Nanobody design against a TipAS antibiotic-recognition domain-containing protein

Target, a TipAS antibiotic-recognition domain-containing protein from Rhodospirillales: MSRPDDLSAGGRGGLNRPARDTGRHRVRCGDFADEGDPEEEWQVEGFASAEAAQEYARRFVRAQVEDLRREAASPAELAEMYDRWGEYAETPGFDLAAWVTHCIANPAARKQDTDYAALEP

Starting nanobody, numbered sequentially rather than by an antibody scheme: QLQLVESGGGLVQAGGSMRLSCAASGSIGYRLTGWHRQAPGKQRELVAAIIFELPYYDDSVKGRFTISRDNTKNTVYLQMNSLKVEDTAVYYCARRPGRGSGGYDYWGQGTQVTVSS

In silico complex, binder last:
Amino acid sequence: MSRPDDLSAGGRGGLNRPARDTGRHRVRCGDFADEGDPEEEWQVEGFASAEAAQEYARRFVRAQVEDLRREAASPAELAEMYDRWGEYAETPGFDLAAWVTHCIANPAARKQDTDYAALEP
Amino acid sequence: QLQLVESGGGLVQAGGSMRLSCAASGSIGYRLTGWHRQAPGKQRELVAAIIFELPYYDDSVKGRFTISRDNTKNTVYLQMNSLKVEDTAVYYCARRPGRGSGGYDYWGQGTQVTVSS
């Protein structure tokens, strides 16, 4: 049995309407330099699952850390630079503090680790 | 407005232990949070700080003090072991929630730690 679905091509109503995952999950992004200003935040929407949104957030943040690493003299300076000028991502189930700490200690090894654009819905 | 409340201070004998708490009314527990102290007649000095999950300690307390964070309680702790008389001071927590060139924008009221010989 196809889950509910297949009306996804759009255009027709009045049927067994399956639960839709499209657009339910999102990632809120912003910049620590402008934190607290809703006009400077943006959202990426349309993720089919919480895990998809979380993976986007992981790559988004990792890309930020790797960009700043080029100019950081130490892990401590990298943490300070990210706290001061980094772009953050928030979505339910994503622990930013733990992930940033991990990224600082473990430089990205694969191109896909920072390729959040490939995951945009 | 973000409010920080220190607690846990008091009188303790040299060699003893004490844990300070810094509870915050706002969110974003992963930002820079630091413990500072000011002894009578001295300048306020940074003792320990934490950014995300990375701690920093002043050399005078390294190995004796431990900073930690519990994001479920929006609280940062300073565990102080092997206390010395020279650790006597008012201890303040501070946090960076905003922009600018300075390190910290919000300060607690302070909690007195007195170490007797």

All structures and binding effects described here are computed predictions, and only experiments could confirm them.

1. Ile51Pro + Phe52Tyr changes CDR2 of the starting nanobody, the first parent. Ile51 rests on target Ala79 and Asp83, while Phe52 sits among target Phe32, Tyr82, Asp83, Ala97 and Val100. The mutant is predicted to bind worse and is dropped. It cannot be placed reliably on the target. Proline may distort the backbone, or the largely nonpolar site around the ring may not accept a hydroxyl.

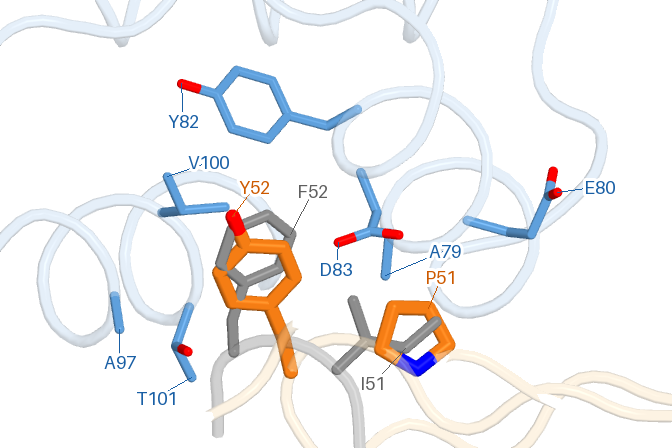
Ile51Pro + Phe52Tyr near target Ala79, Tyr82, Asp83 and Val100, with old side chains gray, new ones orange and target residues blue. These views use one predicted model apiece and draw its polar contacts as dashes; some don't hold up in repeat predictions, and the text doesn't count them.

2. Glu53His + Arg99Tyr alters CDR2 and CDR3. Glu53 lies against target Ala97, Ala98 and Thr101, near the like charge of Asp95, and Arg99 has no stable partner. The mutant ranks about the same, so the parent stays. His53 keeps the packing and a backbone hydrogen bond to target Thr101. Tyr99 meets target Glu35, Gly36 and Asp37 and bonds to Glu35 backbone to backbone. Binder Tyr30, however, loses target Phe32 and Leu96, which may offset these gains.

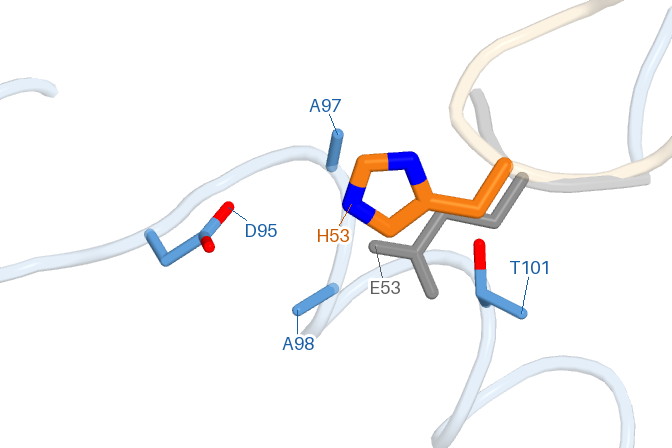
Glu53His beside target Asp95, Ala97, Ala98 and Thr101.

3. Tyr30Phe + Arg31Phe changes CDR1. Tyr30 touches target Phe32, Leu96 and Ala97, and Arg31 leans on target Phe32 while forming salt bridges with Glu35 and Asp83. This mutant ranks worse than the parent, and its binding mode is uncertain. Phenylalanine cannot pair with either acid, so losing the charge of Arg31 is a plausible cause, though neither mutation is tested alone.

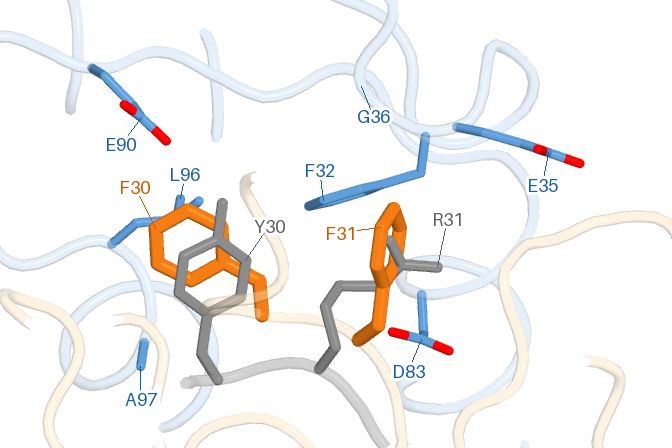
Tyr30Phe + Arg31Phe with target Phe32, Glu35, Asp83 and Leu96.

4. Tyr30Gln + Phe52Lys replaces two binder rings that both touch target Phe32 and Ala97. Predicted binding is worse, and no dependable complex emerges. Lysine would put a charge among the mostly nonpolar neighbors of Phe52, where shedding its water is likely to be costly.

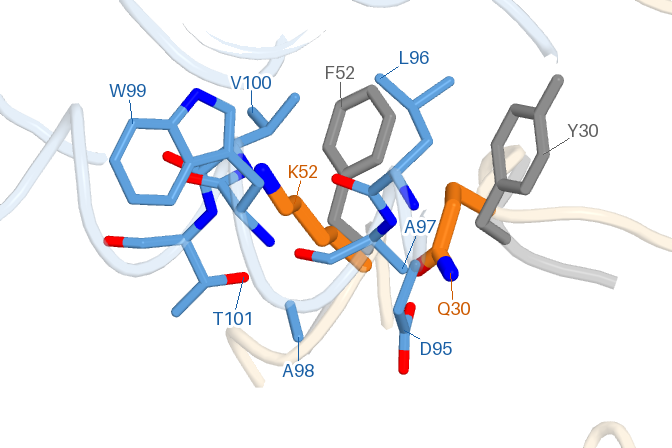
Tyr30Gln + Phe52Lys overlaid on the parent's pose, near target Leu96, Ala97 and Val100.

5. Tyr30Phe + Leu54Asn removes the hydroxyl from the ring beside target Phe32 and Leu96, and replaces the CDR2 leucine that touches target Thr101 and Ile104. The pair ranks worse, with no trustworthy contacts to inspect. Polar asparagine may be a poor partner for target Ile104, but the mutation at binder position 30 could also contribute.

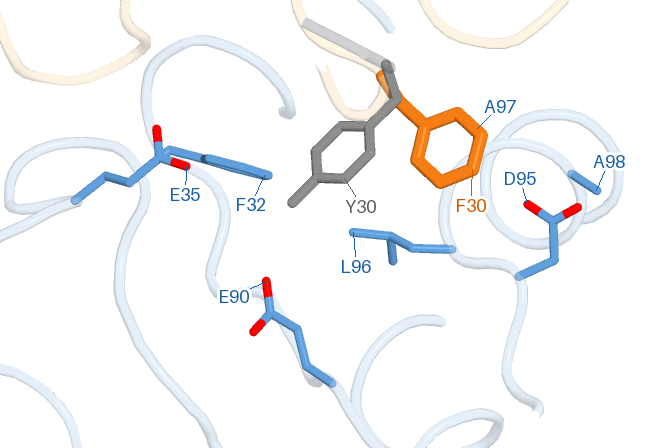
Tyr30Phe overlaid on the parent's pose, near target Phe32, Leu96 and Ala97.

6. Ile51Phe + Phe52Glu enlarges the side chain on target Ala79 and puts an acid in place of the ring beside target Tyr82, Asp83 and Val100. The mutant is predicted to bind worse, and its position is unresolved. Glutamate probably gives up the aromatic packing while also repelling target Asp83.

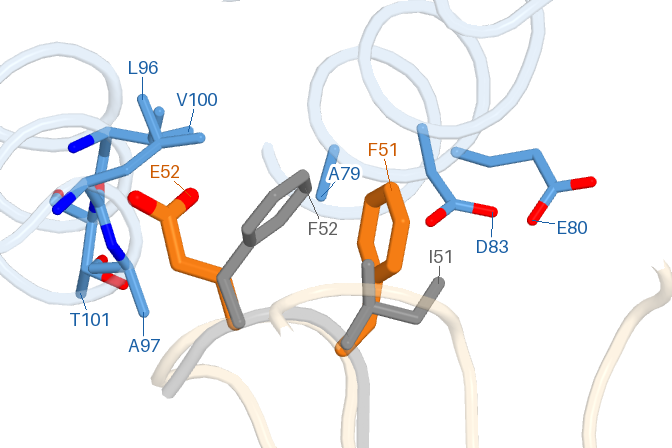
Ile51Phe + Phe52Glu overlaid on the parent's pose, with target Ala79, Asp83 and Val100.

7. Tyr30Arg + Arg96Asp replaces the ring on target Phe32, Leu96 and Ala97 and reverses a CDR3 charge. Arg96 forms salt bridges with target Glu80 and Asp83, although it also lies near target Arg84. The mutant ranks worse and has no reliable orientation. Aspartate would face two acids, likely turning attraction into repulsion.

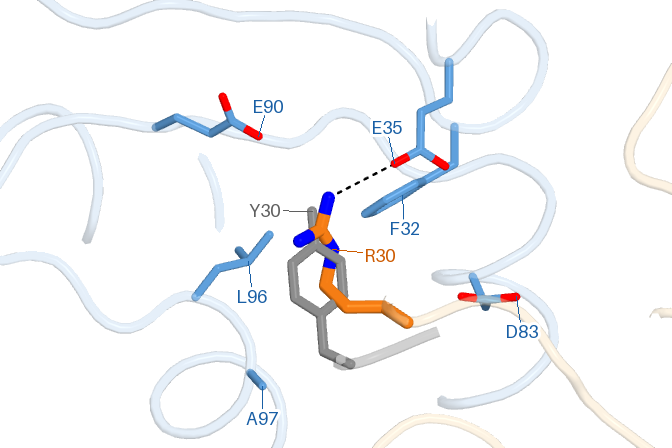
Tyr30Arg among target Phe32, Glu35, Leu96 and Ala97.

8. Leu54Thr + Arg96Tyr shortens the side chain on target Thr101 and Ile104 and removes the charge paired with target Glu80 and Asp83. It is predicted to bind worse than the parent. The modelled complex is too uncertain to interpret, but tyrosine cannot form the salt bridges, and threonine offers less nonpolar surface. Either loss could matter.

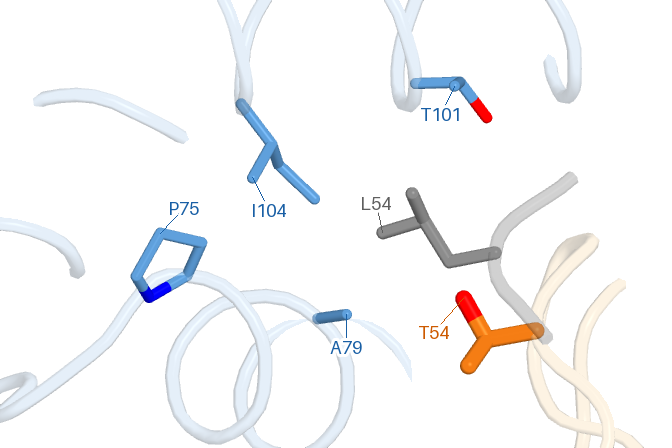
Leu54Thr with target Pro75, Ala79, Thr101 and Ile104.

9. Thr33Val + Tyr104Pro changes a CDR1 and a CDR3 residue, neither in lasting contact with the target. The mutant ranks worse and cannot be positioned with confidence. The contacts do not explain this; an indirect effect on loop shape, perhaps from proline, is possible.

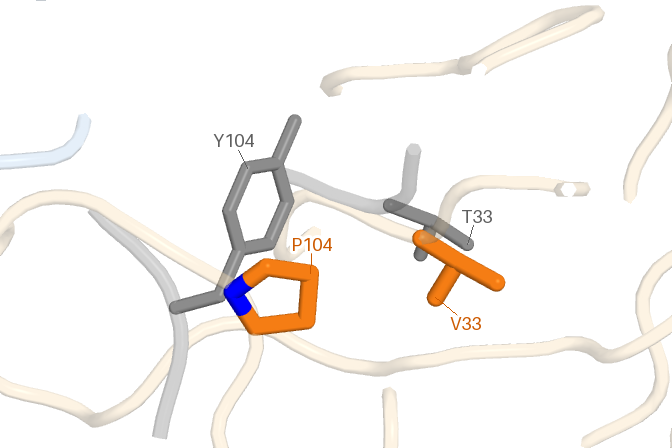
Thr33Val + Tyr104Pro, with no target residue close enough to be drawn.

10. Leu54Tyr + Gly100Trp introduces two large rings. Leu54 touches target Thr101 and Ile104, while Gly100 in CDR3 only grazes target Arg84. Predicted binding is worse, and the new contacts are unclear. The rings may be hard to accommodate, or CDR3 may need a backbone shape that tryptophan disfavors.

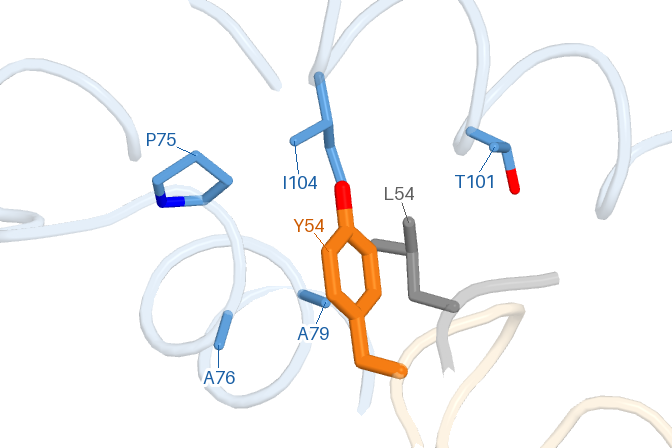
Leu54Tyr near target Pro75, Ala76, Thr101 and Ile104.

11. Glu53Arg + Leu54Ile reverses the charge near target Asp95 and moves the branch point of the side chain on target Thr101 and Ile104. The mutant ranks worse, with no well-defined placement. Arginine might be expected to attract Asp95, but no such benefit is evident. Its length, or the different shape of isoleucine, may disturb the fit of CDR2.

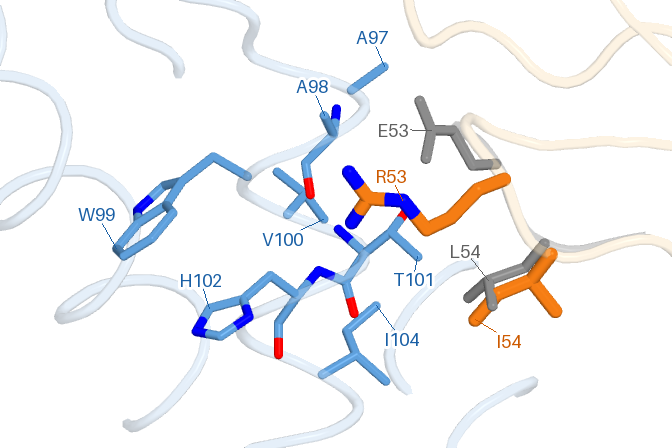
Glu53Arg + Leu54Ile overlaid on the parent's pose, beside target Ala97, Ala98, Thr101 and Ile104.

12. Tyr30Arg + Gly102Asp puts charges in place of the ring on target Phe32, Leu96 and Ala97 and a CDR3 glycine that brushes target Arg84. This pair is predicted to bind worse, so the starting nanobody is still the parent. The complex is too poorly defined to show whether either charge finds a partner, and the cause remains open.

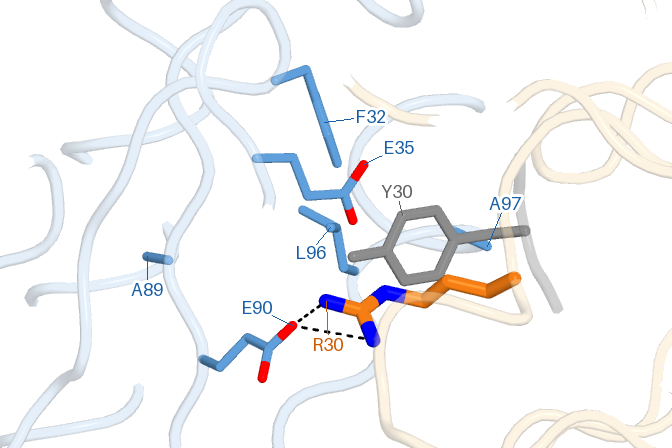
Tyr30Arg near target Phe32, Glu35, Glu90 and Leu96.

13. Tyr30Gly + Gly100Asn removes the side chain on target Phe32, Leu96 and Ala97, and adds one where CDR3 grazes target Arg84. The mutant ranks far better and becomes the parent. Gly30 only skims target Asp83 and Ala97, and Asn100 has just a marginal contact with Arg84. The gain appears elsewhere: binder Ile28 now lies against target Phe32 and Tyr88 and makes a backbone hydrogen bond to Glu35. Glycine may let CDR1 bend to bring Ile28 in, although a contribution from Asn100 cannot be excluded.

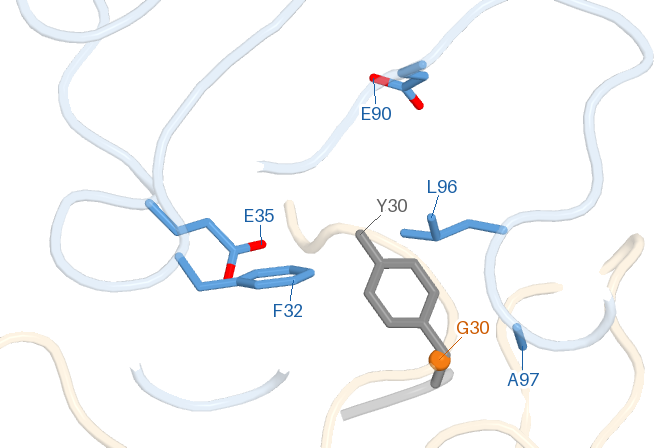
Tyr30Gly with target Phe32, Glu35, Leu96 and Ala97.

14. Arg96Lys + Asn100Trp changes CDR3, where Arg96 of this parent pairs with target Glu80 and Asn100 lightly touches target Arg84. The mutant is predicted to bind far worse, and its placement is unreliable. Lysine keeps the charge, so the reach and hydrogen-bonding geometry of arginine may matter. Tryptophan, also present in mutant 10, could equally be responsible.

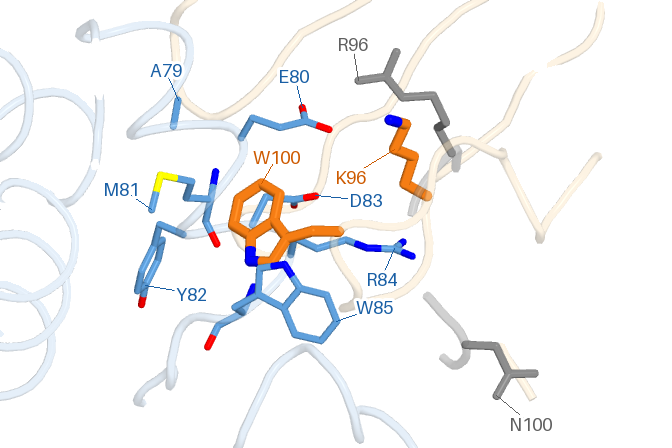
Arg96Lys + Asn100Trp overlaid on the parent's pose, near target Glu80, Asp83 and Arg84.

15. Pro97Asp + Arg99Asn replaces a CDR3 proline with no consistent target contact and an arginine that now rests on target Asp37. The mutant ranks better and is carried forward as the parent. Asn99 sits against target Ala33 and Arg84, with a backbone hydrogen bond to the latter, and binder Arg31 gains a hydrogen bond to the backbone of target Phe32. Asp97 comes near the like charge of target Glu35. Removing proline may let the loop settle in a way that outweighs this repulsion, but the two mutations are not separated.

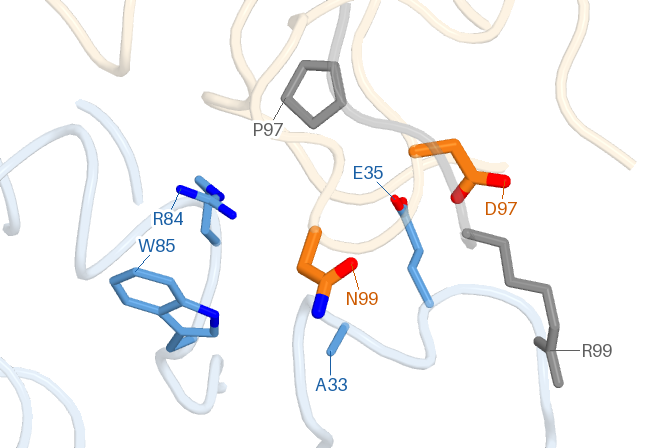
Pro97Asp + Arg99Asn near target Ala33, Glu35 and Arg84, with the parent overlaid on the mutant's pose.

16. Leu32Pro + Gly98Arg alters CDR1 and CDR3. The backbone of Leu32 hydrogen-bonds to target Asp83, and Gly98 makes glancing contact with target Phe32, Ala33, Asp83 and Arg84. Predicted binding is far worse. Pro32 touches Asp83 but lacks the amide hydrogen for that bond, and Arg98 finds no lasting partner. Binder Arg31 also loses its hold on target Phe32, and binder Ile28 its packing against target Glu35, suggesting that the disturbance spreads along CDR1.

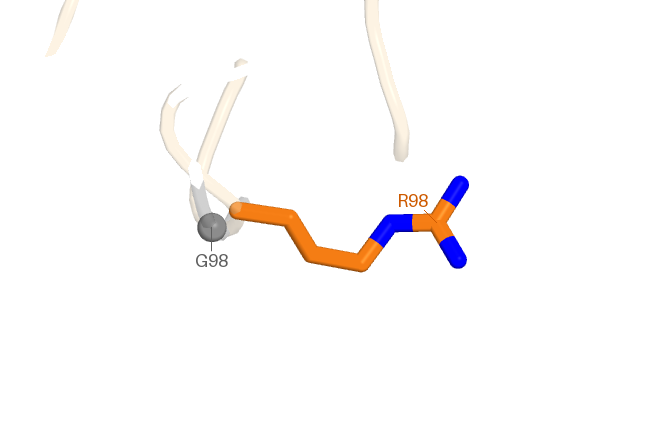
Gly98Arg with the parent overlaid on the mutant's pose and no target residue near enough to be drawn.

17. Phe52Gly + Arg96Leu removes the ring nestled among target Phe32, Ala79, Tyr82, Asp83, Ala97 and Val100, along with the arginine that again bridges target Glu80 and Asp83. The mutant ranks far worse and yields no credible complex. An emptied hydrophobic site and lost salt bridges are both likely costs.

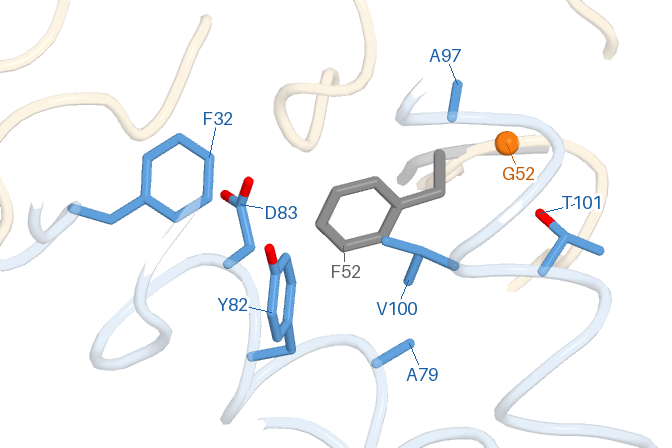
Phe52Gly among target Phe32, Tyr82, Asp83, Ala97 and Val100.

18. Ile51Tyr + Asn99Gly enlarges the residue on target Ala79 and removes the side chain against target Ala33 and Arg84. It is predicted to bind far worse, and how it would sit is unclear. Tyrosine may be too bulky against the target helix, as phenylalanine may be in mutant 6, while glycine would give up the packing of Asn99.

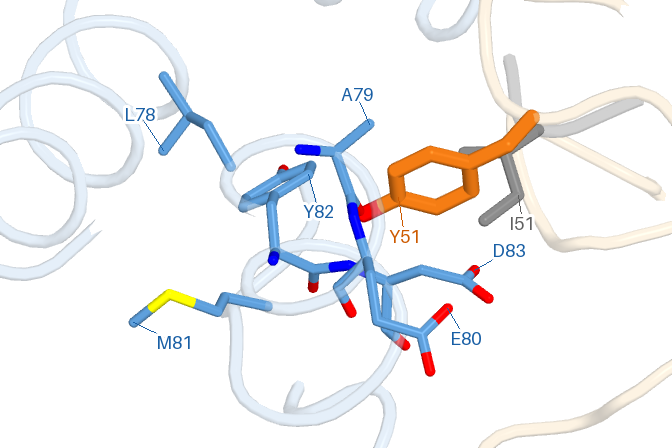
Ile51Tyr overlaid on the parent's pose, beside target Ala79, Glu80 and Asp83.

19. Leu54Ile + Asn99Gly reshapes the leucine on target Thr101 and again removes the asparagine on target Ala33 and Arg84. The mutant ranks worse, and the parent is kept. Ile54 only brushes target Ala79, Thr101 and Ile104. Gly99 retains the backbone hydrogen bond to target Arg84 but not the packing, and binder Arg31 loses its bond to the backbone of target Phe32. A looser fit at either site could account for the result.

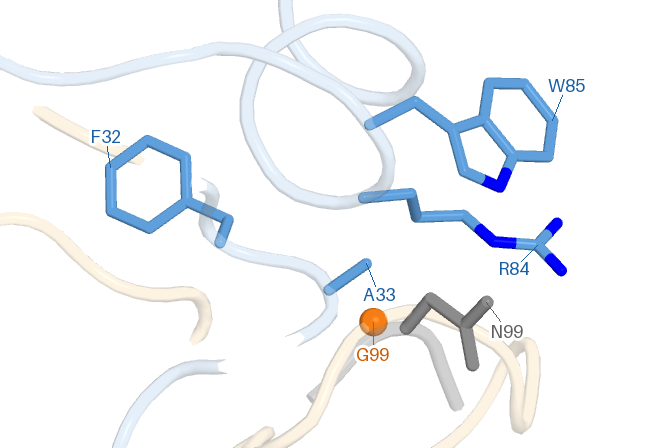
Asn99Gly with target Phe32, Ala33, Arg84 and Trp85.

The best design overall is mutant 15, which carries Tyr30Gly + Pro97Asp + Arg99Asn + Gly100Asn. It ranks far better than the starting nanobody, and its interface is predicted with confidence.

Final sequence: QLQLVESGGGLVQAGGSMRLSCAASGSIGGRLTGWHRQAPGKQRELVAAIIFELPYYDDSVKGRFTISRDNTKNTVYLQMNSLKVEDTAVYYCARRDGNNSGGYDYWGQGTQVTVSS

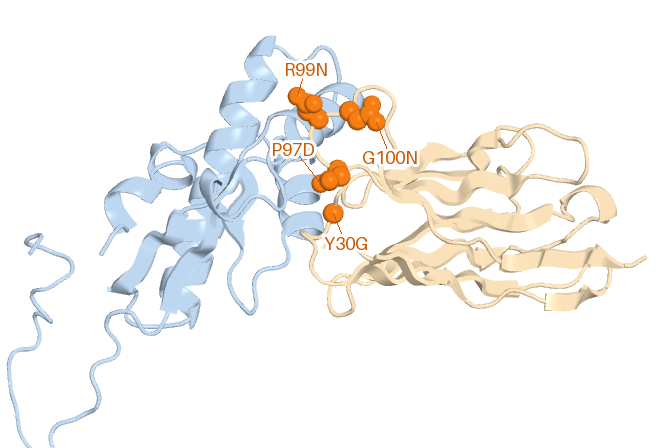
The whole final complex, with the target pale blue, the binder pale orange and side chains that differ from the start as orange spheres.

The predictions favor a binder that meets this target's acids with arginines and fills its nonpolar site with an aromatic ring. Binder Arg31 pairs with target Glu35 and Asp83, binder Arg95 with Glu35, and binder Arg96 with Glu80 and Asp83. Binder Phe52 fills the site lined by target Phe32, Tyr82, Ala97 and Val100. Beside it, the medium-sized aliphatic side chains of binder Ile51 and Leu54 cover target Ala79 and Thr101, and framework Asn71 adds a hydrogen bond to target Asp95.

Loop shape also appears to matter. The favored CDR1 has glycine at position 30, nonpolar Ile28 against target Phe32 and Tyr88, and a backbone amide at position 32 available to target Asp83. The favored CDR3 has small, polar Asn99 against target Ala33 and Arg84. Binder Glu53 and Asp97 are tolerated despite nearby target acids.

The predictions disfavor replacing binder Arg31, Phe52, Leu54 or Arg96, putting proline at binder position 32 or 51, and adding large rings at 51 or 100. Because every mutant carries two mutations, each of these single-position preferences is an inference.